# Guess the Mutation: Designing a Minibinder for an APCDD1 Domain-Containing Protein

The target is the APCDD1 domain-containing protein from a Deltaproteobacteria bacterium.

Target sequence: MNIRLAALIPFTFACGPKDAPVESAADSDAAPAALTGAELAGRWASGGCEAYDDGQGGKSYLTRDFTLTADTWTLDLGIFGDEACSYALFTVEITGPYTLGGLSQIVPGATEGDFAFGTIVWTAKDQGLADTFTGAGCGANAWEVDVPQDVSATGCIGVAHPIAECPTDHDVVALSNGQLFFGERITNMCEVDGRPKALGPFGLDPR

Starting binder sequence: SEKFIERLREIFEKYQREQAEARRNGENGLKDEIYQKFRKQMREFLKENRDDEDVDPKLLIVLHIFFQR

Backbone model:
Amino acid sequence: MNIRLAALIPFTFACGPKDAPVESAADSDAAPAALTGAELAGRWASGGCEAYDDGQGGKSYLTRDFTLTADTWTLDLGIFGDEACSYALFTVEITGPYTLGGLSQIVPGATEGDFAFGTIVWTAKDQGLADTFTGAGCGANAWEVDVPQDVSATGCIGVAHPIAECPTDHDVVALSNGQLFFGERITNMCEVDGRPKALGPFGLDPR
Amino acid sequence: SEKFIERLREIFEKYQREQAEARRNGENGLKDEIYQKFRKQMREFLKENRDDEDVDPKLLIVLHIFFQR
Repeated sequence: MNIRLAALIPFTFACGPKDAPVESAADSDAAPAALTGAELAGRWASGGCEAYDDGQGGKSYLTRDFTLTADTWTLDLGIFGDEACSYALFTVEITGPYTLGGLSQIVPGATEGDFAFGTIVWTAKDQGLADTFTGAGCGANAWEVDVPQDVSATGCIGVAHPIAECPTDHDVVALSNGQLFFGERITNMCEVDGRPKALGPFGLDPR
Repeated sequence: SEKFIERLREIFEKYQREQAEARRNGENGLKDEIYQKFRKQMREFLKENRDDEDVDPKLLIVLHIFFQR
């Protein structure tokens, strides 16, 4: 900002110390560094029951519980039938390594992250769901309520890819107001070109 | 039901064929469009089955999460 007071005011002065542009604020606002695994290490969980519109007046409800080390991730995801997240229908556990890259060129303040799938385990919490997945080519092919099913090699009915077909979730991460955000999940994150272009709607609280 | 699962698989298999064709033809610019069409088709399929008494509504709740994300 170029303020030339000598030409406009013969004397009354750019009186304030505030005439110094906040260019020293650039030093205090120096370009953010990409996040490191040490900064992400810890447990990060949904603050409450996350509601997602189905675009038709209905909702699905979920919780996310991430455990991160400097280079590994575990997600425990719960899917619920109710807005209080008290009646679990289905759970997902994902584990794997991750790496962080540089700053996102698209999402301000975000760091690129590649979250590899090591294992993907599905568990039905409802008998109707267990019956539905039995014989569907998912995991061990015989489902029981509360019995984990490793779908890593098989995938499931076009909803989960086998890990070999989508080995890495190409994402972004940001810390904002004490919360951890991942990217919105509307592009094909199996592909580098599908890396998110915005943050998701819900942050995760440190636990 | 078996019919619901088979239809869901058919939608996915069509998507896979379209992606494979785009890759074979060097049409990498179509990959996201094909993916977005697949997501839309899946959401529409779940909508069509919302009131079907042969489809467990709990299954639709679960599946919807995968296509909201």

Every structure and every outcome below is computed, not measured, so read each statement about binding as a prediction from models.

## 1. p.Tyr35Met with p.Ile65Leu

Do p.Tyr35Met (binder helix 2) and p.Ile65Leu (binder helix 3) together render the starting design, our first running best, less effective at binding the target?

Result: Yes, much less effective, by prediction; the starting design stays the running best. Tyr35 lies against the target's Thr187 and Asn188, while Met35 keeps only Asn188. Ile65 touches the target's Ser60, Leu62 and Ile79; Leu65 keeps only Ile79. The binder also settles differently, and its Gln36 loses a hydrogen bond to the backbone of target Ile186. Losing the aromatic ring at 35 may matter, but the two mutations came together and their shares can't be separated.

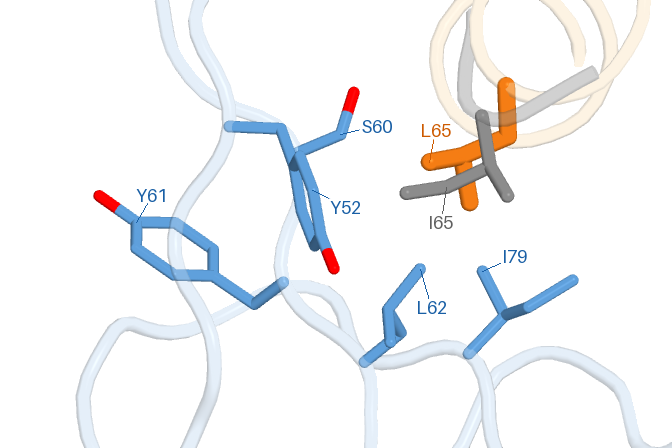
Close-up of p.Ile65Leu near target residues Ser60, Leu62 and Ile79, with the old side chain gray, the new one orange and the target's residues blue. These views use one predicted model apiece and draw its polar contacts as dashes; the text follows the consensus of the predictions, so the two can differ.

## 2. p.Lys14Gln with p.Asp32Glu

Is the mutant with p.Lys14Gln (helix 1) and p.Asp32Glu (helix 2) predicted to be the better binder here?

Result: Yes, predicted better, and it becomes the running best. Binder residue 14 has no lasting contact with the target before or after. At 32, Asp only grazes target Thr187 and Asn188, whereas Glu rests on Thr187 and its side chain hydrogen-bonds to the backbone of Asn188. Glu carries the same charge on a longer side chain, which probably helps it reach. The contacts point to residue 32, though no mutant here tests either mutation alone.

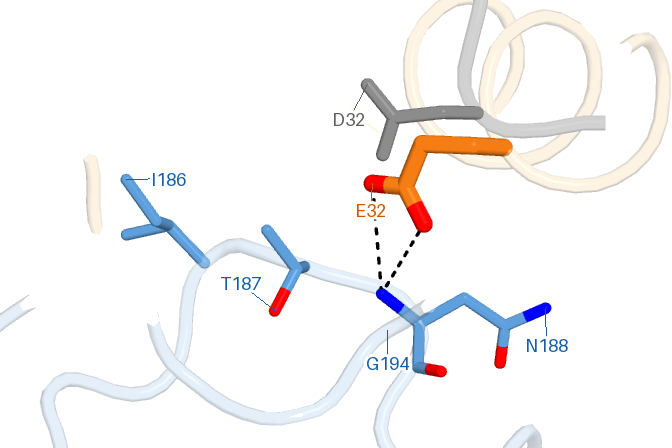
Close-up of p.Asp32Glu beside target residues Ile186, Thr187, Asn188 and Gly194.

## 3. p.Arg9Glu

Statement: p.Arg9Glu, on binder helix 1, would impair recognition of the target. True?

Result: Not true; predicted recognition stays about steady, and the running best is kept. The side chain of Arg9 hydrogen-bonds to the backbone of target Ala136. Glu9 gives that up and makes only passing contact with target Ile157. Since even a reversal of charge changes so little, this hydrogen bond probably contributes little to the modelled binding.

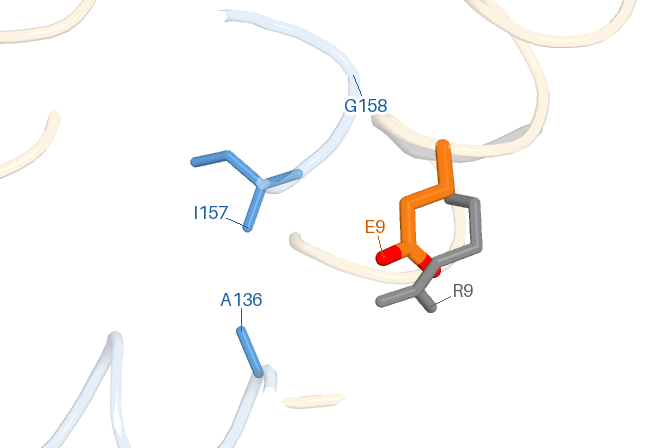
Close-up of p.Arg9Glu with target residues Ala136, Ile157 and Gly158.

## 4. p.Glu32Lys

Could p.Glu32Lys, on binder helix 2, cost the binder some of its grip on the target?

Result: Yes, the predicted grip loosens greatly, so Glu32 stays in the running best. Glu32 touches target Thr187 and hydrogen-bonds to the backbone of Asn188; Lys32 holds on to neither. Nearby, binder Lys31 no longer rests against target Glu191, and Ile61 loses its own backbone's hydrogen bond to target Ser60. A few new contacts form elsewhere, including Phe12 with target Ile157. The likely reason is that a side chain of opposite charge can't stand in for Glu at this loop.

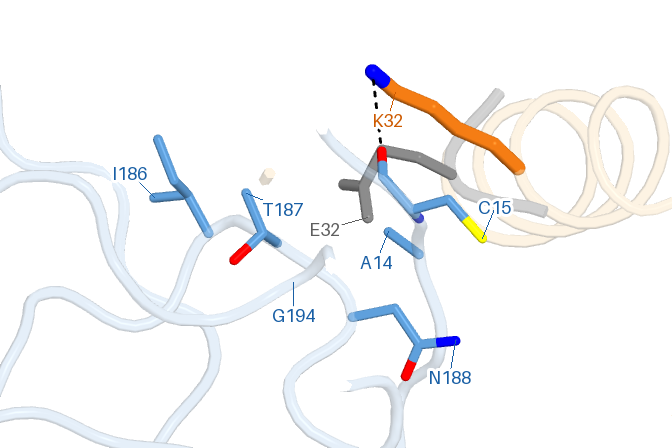
Close-up of p.Glu32Lys with target residues Ile186, Thr187, Asn188 and Gly194 among those drawn.

## 5. p.Leu46Glu

Should I prioritize p.Leu46Glu, on binder helix 2, when choosing which binders to make?

Result: Yes, prioritize it; predicted binding rises, and this mutant is the new running best. Leu46 has only a fleeting touch on target Gln56, and Glu46 has no lasting contact at all. The changes lie elsewhere: binder Leu8 now meets target Ile157, Phe12 meets Pro162 and Tyr15 meets His161, while Arg9 loses its hydrogen bond to the backbone of Ala136. The contacts at 46 don't explain the gain. Perhaps a charged side chain simply suits this little-used position better than a greasy one.

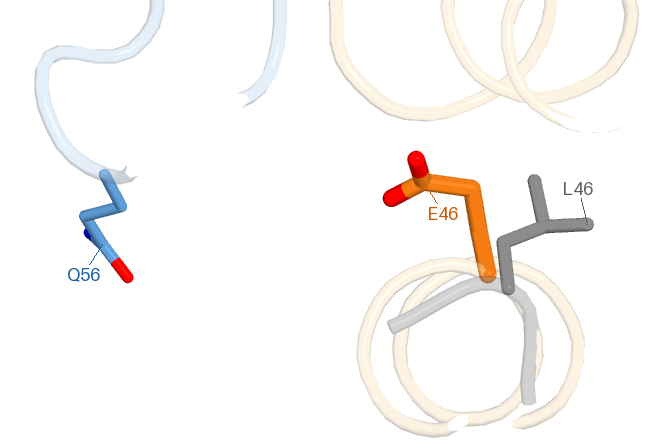
Close-up of p.Leu46Glu near target residue Gln56.

## 6. p.Glu32Leu with p.Tyr35Asn

Does the mutant with p.Glu32Leu and p.Tyr35Asn, both on binder helix 2, hold on to the target more tightly?

Result: Seemingly not; its grip is predicted to loosen a great deal, and the running best stands. Glu32 and Tyr35 both rest on target Thr187 and Asn188, and Glu32 adds a hydrogen bond to the backbone of Asn188. Leu32 and Asn35 merely brush Asn188. The binder also shifts, and Phe12 and Tyr15 lose target His161. Leu has no polar group to replace Glu's hydrogen bond, and Asn lacks Tyr's ring, but the pair can't be untangled.

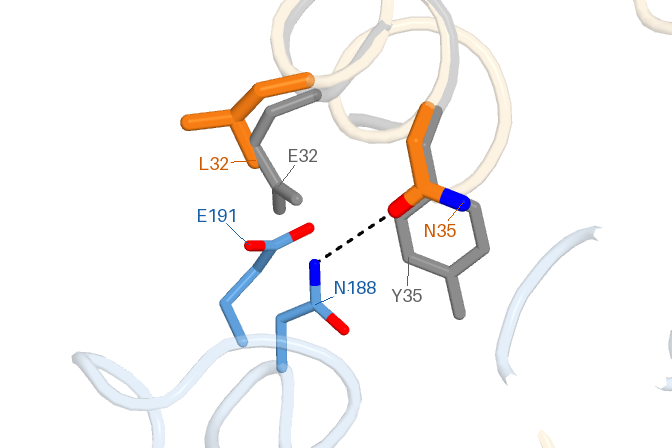
Close-up of p.Tyr35Asn and p.Glu32Leu with target residues Asn188 and Glu191, the old binder laid onto the new pose.

## 7. p.Gln16Asn

Does p.Gln16Asn, on binder helix 1, render the binder less effective at binding the target?

Result: Yes, less effective, by prediction, so Gln16 is retained. Gln16 lies against target Glu165 and hydrogen-bonds to it; Asn16 only skims it. Asn has the same amide group on a shorter side chain, so lost reach is the probable cause. Binder Tyr15 also loses target His161, although Arg9 regains its hydrogen bond to the backbone of Ala136.

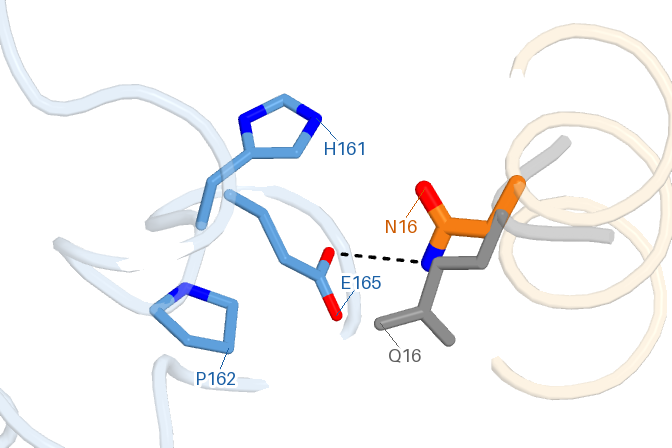
Close-up of p.Gln16Asn with target residues His161, Pro162 and Glu165.

## 8. p.Arg69Lys

Is the p.Arg69Lys mutant, changed at the binder's last residue, predicted to be the better binder here?

Result: No, predicted worse; the running best keeps Arg69. Arg69 touches target Tyr52 and Leu62, and hydrogen-bonds to Ser60 and to the backbones of Glu50 and Ser60. Lys69 leaves them all for a hydrogen bond to the backbone of Val159. Binder His64 also loses its hydrogen bond to target Asp54. Lys keeps the positive charge but has fewer hydrogen-bonding groups, which may be why it doesn't hold this network.

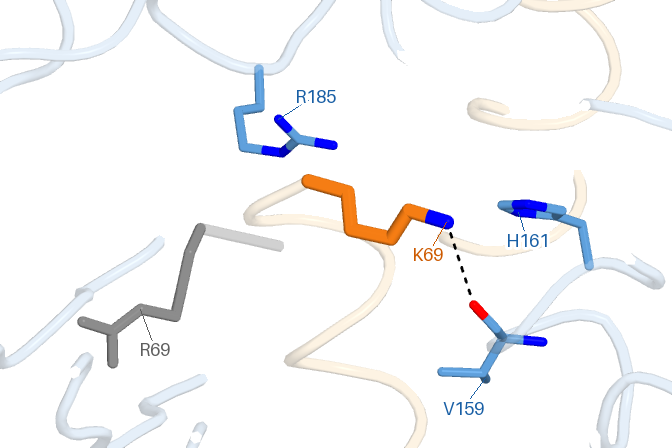
Close-up of p.Arg69Lys with target residues Val159, His161 and Arg185, the old binder laid onto the new pose.

## 9. p.Glu32Thr

Statement: p.Glu32Thr, on binder helix 2, would impair recognition of the target. True?

Result: True, predicted recognition would be badly impaired, and Glu32 stays. Glu32's contacts with target Thr187 and Asn188 vanish, leaving Thr32 a glancing touch on Asp193. The binder moves: Gln36 loses its hydrogen bond to the backbone of target Ile186, and the salt bridge to target Asp54 passes from binder Arg50 to Arg43. Thr is polar but short and uncharged, so polarity alone is probably not enough here.

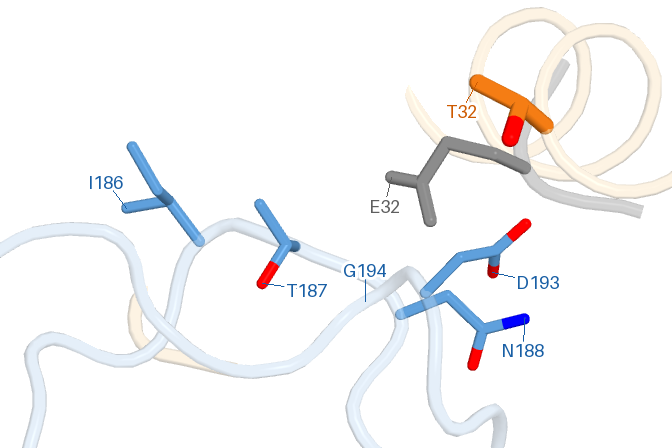
Close-up of p.Glu32Thr with target residues Ile186, Thr187, Asn188, Asp193 and Gly194.

## 10. p.Ile65Thr with p.Arg69Lys

Could p.Ile65Thr (helix 3) and p.Arg69Lys (the last residue) together cost the binder some of its grip on the target?

Result: No, the predicted grip stays about as before, and the running best is unchanged. Thr65 keeps target Ile79 but gives up Ser60 and Leu62. Lys69 drops Arg69's contacts and rests on target Ile186 instead. Binder Ile5 regains Ile157, while Tyr15 loses His161. p.Arg69Lys alone is predicted worse, so Thr65 may offset some of that cost, but the contacts don't show how.

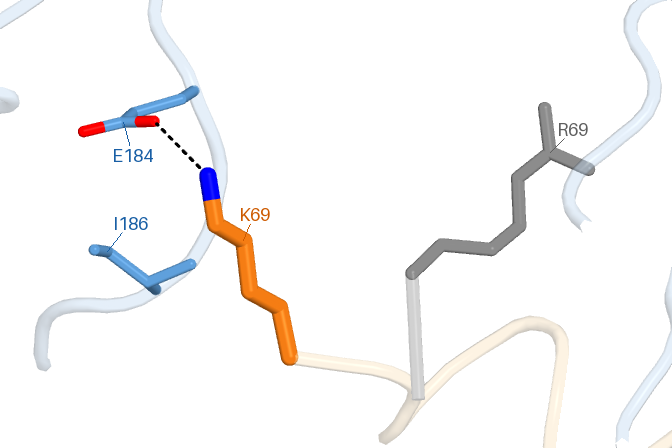
Close-up of p.Arg69Lys with target residues Glu184 and Ile186, the old binder laid onto the new pose.

## 11. p.Leu63Tyr

Should I prioritize p.Leu63Tyr, on binder helix 3, when choosing which binders to make?

Result: No, deprioritize it; predicted binding falls, and Leu63 remains in the running best. Leu63 just grazes target Val159. Tyr63 does more, resting on Gly158 and Val159 and hydrogen-bonding to the backbone of Ile157. Yet binder Phe12 loses target Pro162, Phe66 loses Ile79, and Arg69 loses its hydrogen bond to the backbone of Glu50. The bulkier ring perhaps disturbs its neighbors more than its own contacts repay.

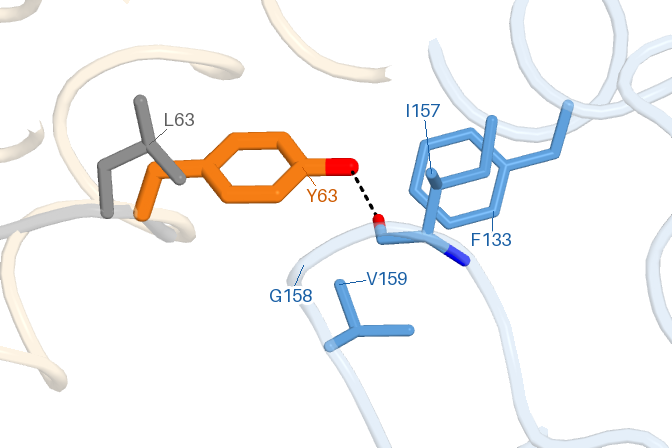
Close-up of p.Leu63Tyr with target residues Phe133, Ile157, Gly158 and Val159.

## 12. p.Gln19Thr with p.Leu59Gln

Does the mutant with p.Gln19Thr (helix 1) and p.Leu59Gln (helix 3) hold on to the target more tightly?

Result: Seemingly not; its predicted grip loosens, and the running best is kept. Gln19 has only a faint touch on target Asn188, which Thr19 loses. Leu59 sits against target Leu129 and Thr132; Gln59 gains a hydrogen bond to Thr132 but leaves Leu129. The binder shifts, and His64 loses target Tyr52 and Asp54. A polar side chain probably suits greasy Leu129 poorly, though the two mutations weren't tested apart.

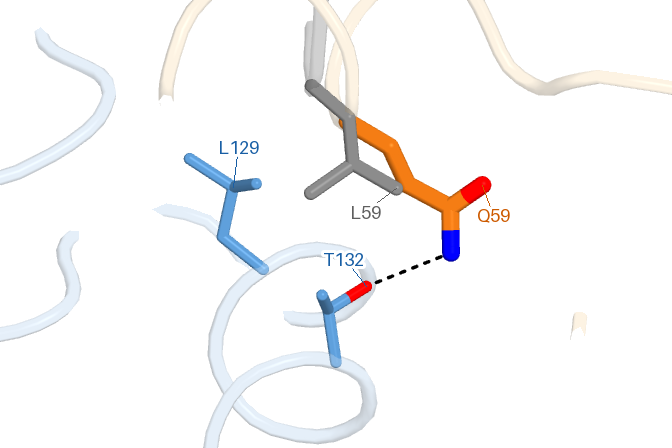
Close-up of p.Leu59Gln with target residues Leu129 and Thr132.

## 13. p.Arg39Val with p.Arg50His

Do p.Arg39Val and p.Arg50His, both on binder helix 2, render the binder less effective at binding the target?

Result: Yes, far less effective, by prediction, so both arginines stay. Arg39 rests on target Ile186, and Arg50 forms a salt bridge with Asp54 and hydrogen-bonds to the backbone of Gln56. Val39 and His50 keep none of this. The binder also moves, and Phe12 loses target His161 and Pro162. Both replacements are shorter than Arg, which likely costs reach, but this mutant can't say which loss weighs more.

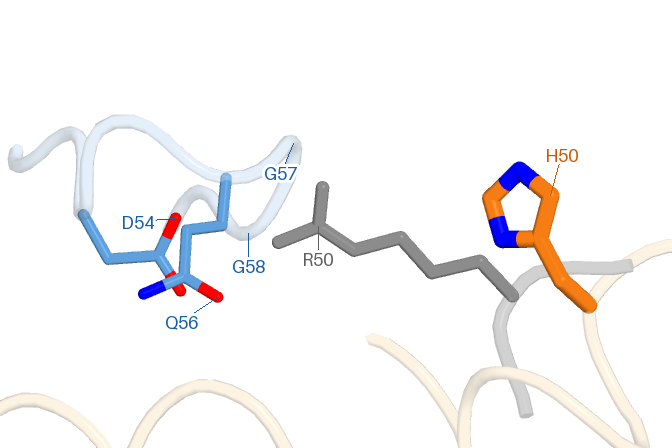
Close-up of p.Arg50His with target residues Asp54, Gln56, Gly57 and Gly58.

## 14. p.Phe66Leu

Is the p.Phe66Leu mutant, changed on binder helix 3, predicted to be the better binder here?

Result: No, predicted worse; Phe66 stays in the running best. Phe66 touches target Ile79 and Val159. Leu66 keeps Ile79 and swaps Val159 for Phe90 and Trp122, so its own contacts don't explain the drop. Elsewhere, Phe12 loses target Pro162 and Lys58 loses Leu129. One possibility is that Leu, smaller and without a ring, fills this greasy patch less well.

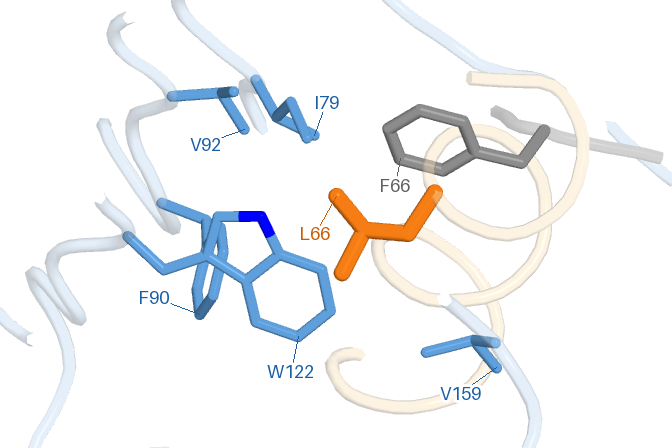
Close-up of p.Phe66Leu with target residues Ile79, Phe90, Trp122 and Val159 among those drawn, the old binder laid onto the new pose.

## 15. p.Arg39Leu

Statement: p.Arg39Leu, on binder helix 2, would impair recognition of the target. True?

Result: True, predicted recognition would be impaired, and Arg39 is kept. Arg39 rests on target Ile186, which Leu39 scarcely meets. Binder Tyr15 loses His161, and His64 loses Tyr52 and Asp54, despite a new hydrogen bond from Lys47 to Gln56. Although Ile186 is greasy, the longer Arg seems to cover it better than Leu does.

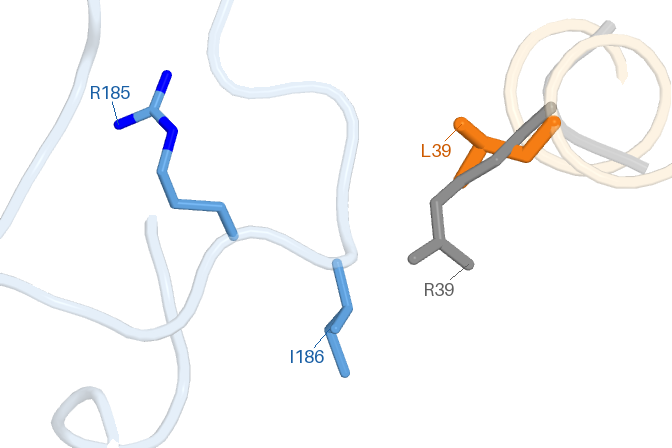
Close-up of p.Arg39Leu with target residues Arg185 and Ile186.

## 16. p.Phe12Leu

Could p.Phe12Leu, on binder helix 1, cost the binder some of its grip on the target?

Result: Yes, the predicted grip loosens, and Phe12 is retained. Phe12 lies against target Gly158, His161 and Pro162; Leu12 touches only Ile157. The binder shifts, and Gln16 loses target Glu165 entirely, while Tyr15 gains a hydrogen bond to His161. The smaller side chain, lacking an aromatic ring, probably can't span the same surface.

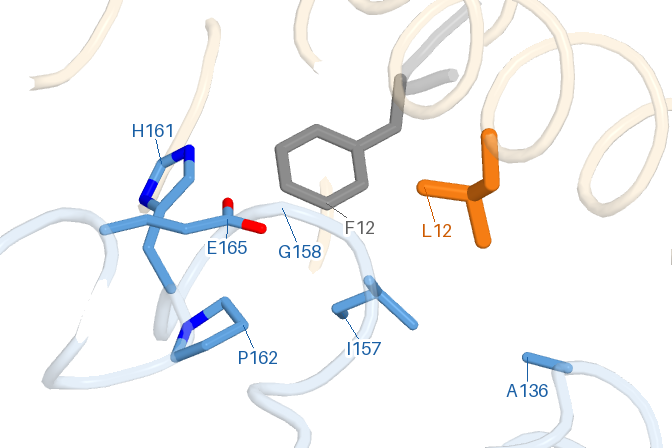
Close-up of p.Phe12Leu with target residues Ile157, Gly158, His161, Pro162 and Glu165 among those drawn.

## The final design

The overall best is the mutant from trial 5. It carries p.Lys14Gln, p.Asp32Glu and p.Leu46Glu, and is predicted to bind far better than the starting design.

Final binder sequence: SEKFIERLREIFEQYQREQAEARRNGENGLKEEIYQKFRKQMREFEKENRDDEDVDPKLLIVLHIFFQR

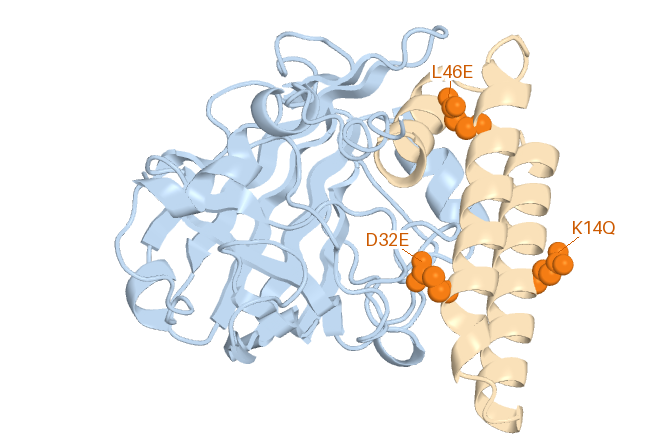
The whole final complex, with the target pale blue, the binder pale orange and the side chains that differ from the start shown as orange spheres.

## What this target wants from a binder

The predictions favor a binder that lays three helices on the target, each with its own job. On helix 1, keep a large aromatic at 12 for Gly158, His161 and Pro162, and a Gln at 16, long enough to reach Glu165. Position 9 looks tolerant.

On helix 2, Glu32 is the clearest requirement: Lys and Thr each fail badly alone, and Leu does so alongside another mutation. Arg39 is favored over Leu for covering Ile186. Tyr35 and Arg50 look valuable, but were changed only in pairs. Glu is preferred to Leu at 46, for reasons the contacts don't reveal.

On helix 3, favor Phe at 66 and avoid a bulky Tyr at 63. A greasy Leu at 59 seems to suit Leu129, though that too rests on a paired test. Arg69 beats Lys when changed alone, but the difference disappears alongside Thr65, so hold that lesson loosely.

Above all, avoid shortening side chains that reach the target's loops, and don't judge a mutation by its new contacts alone: Tyr63 gains several and is still predicted to bind worse.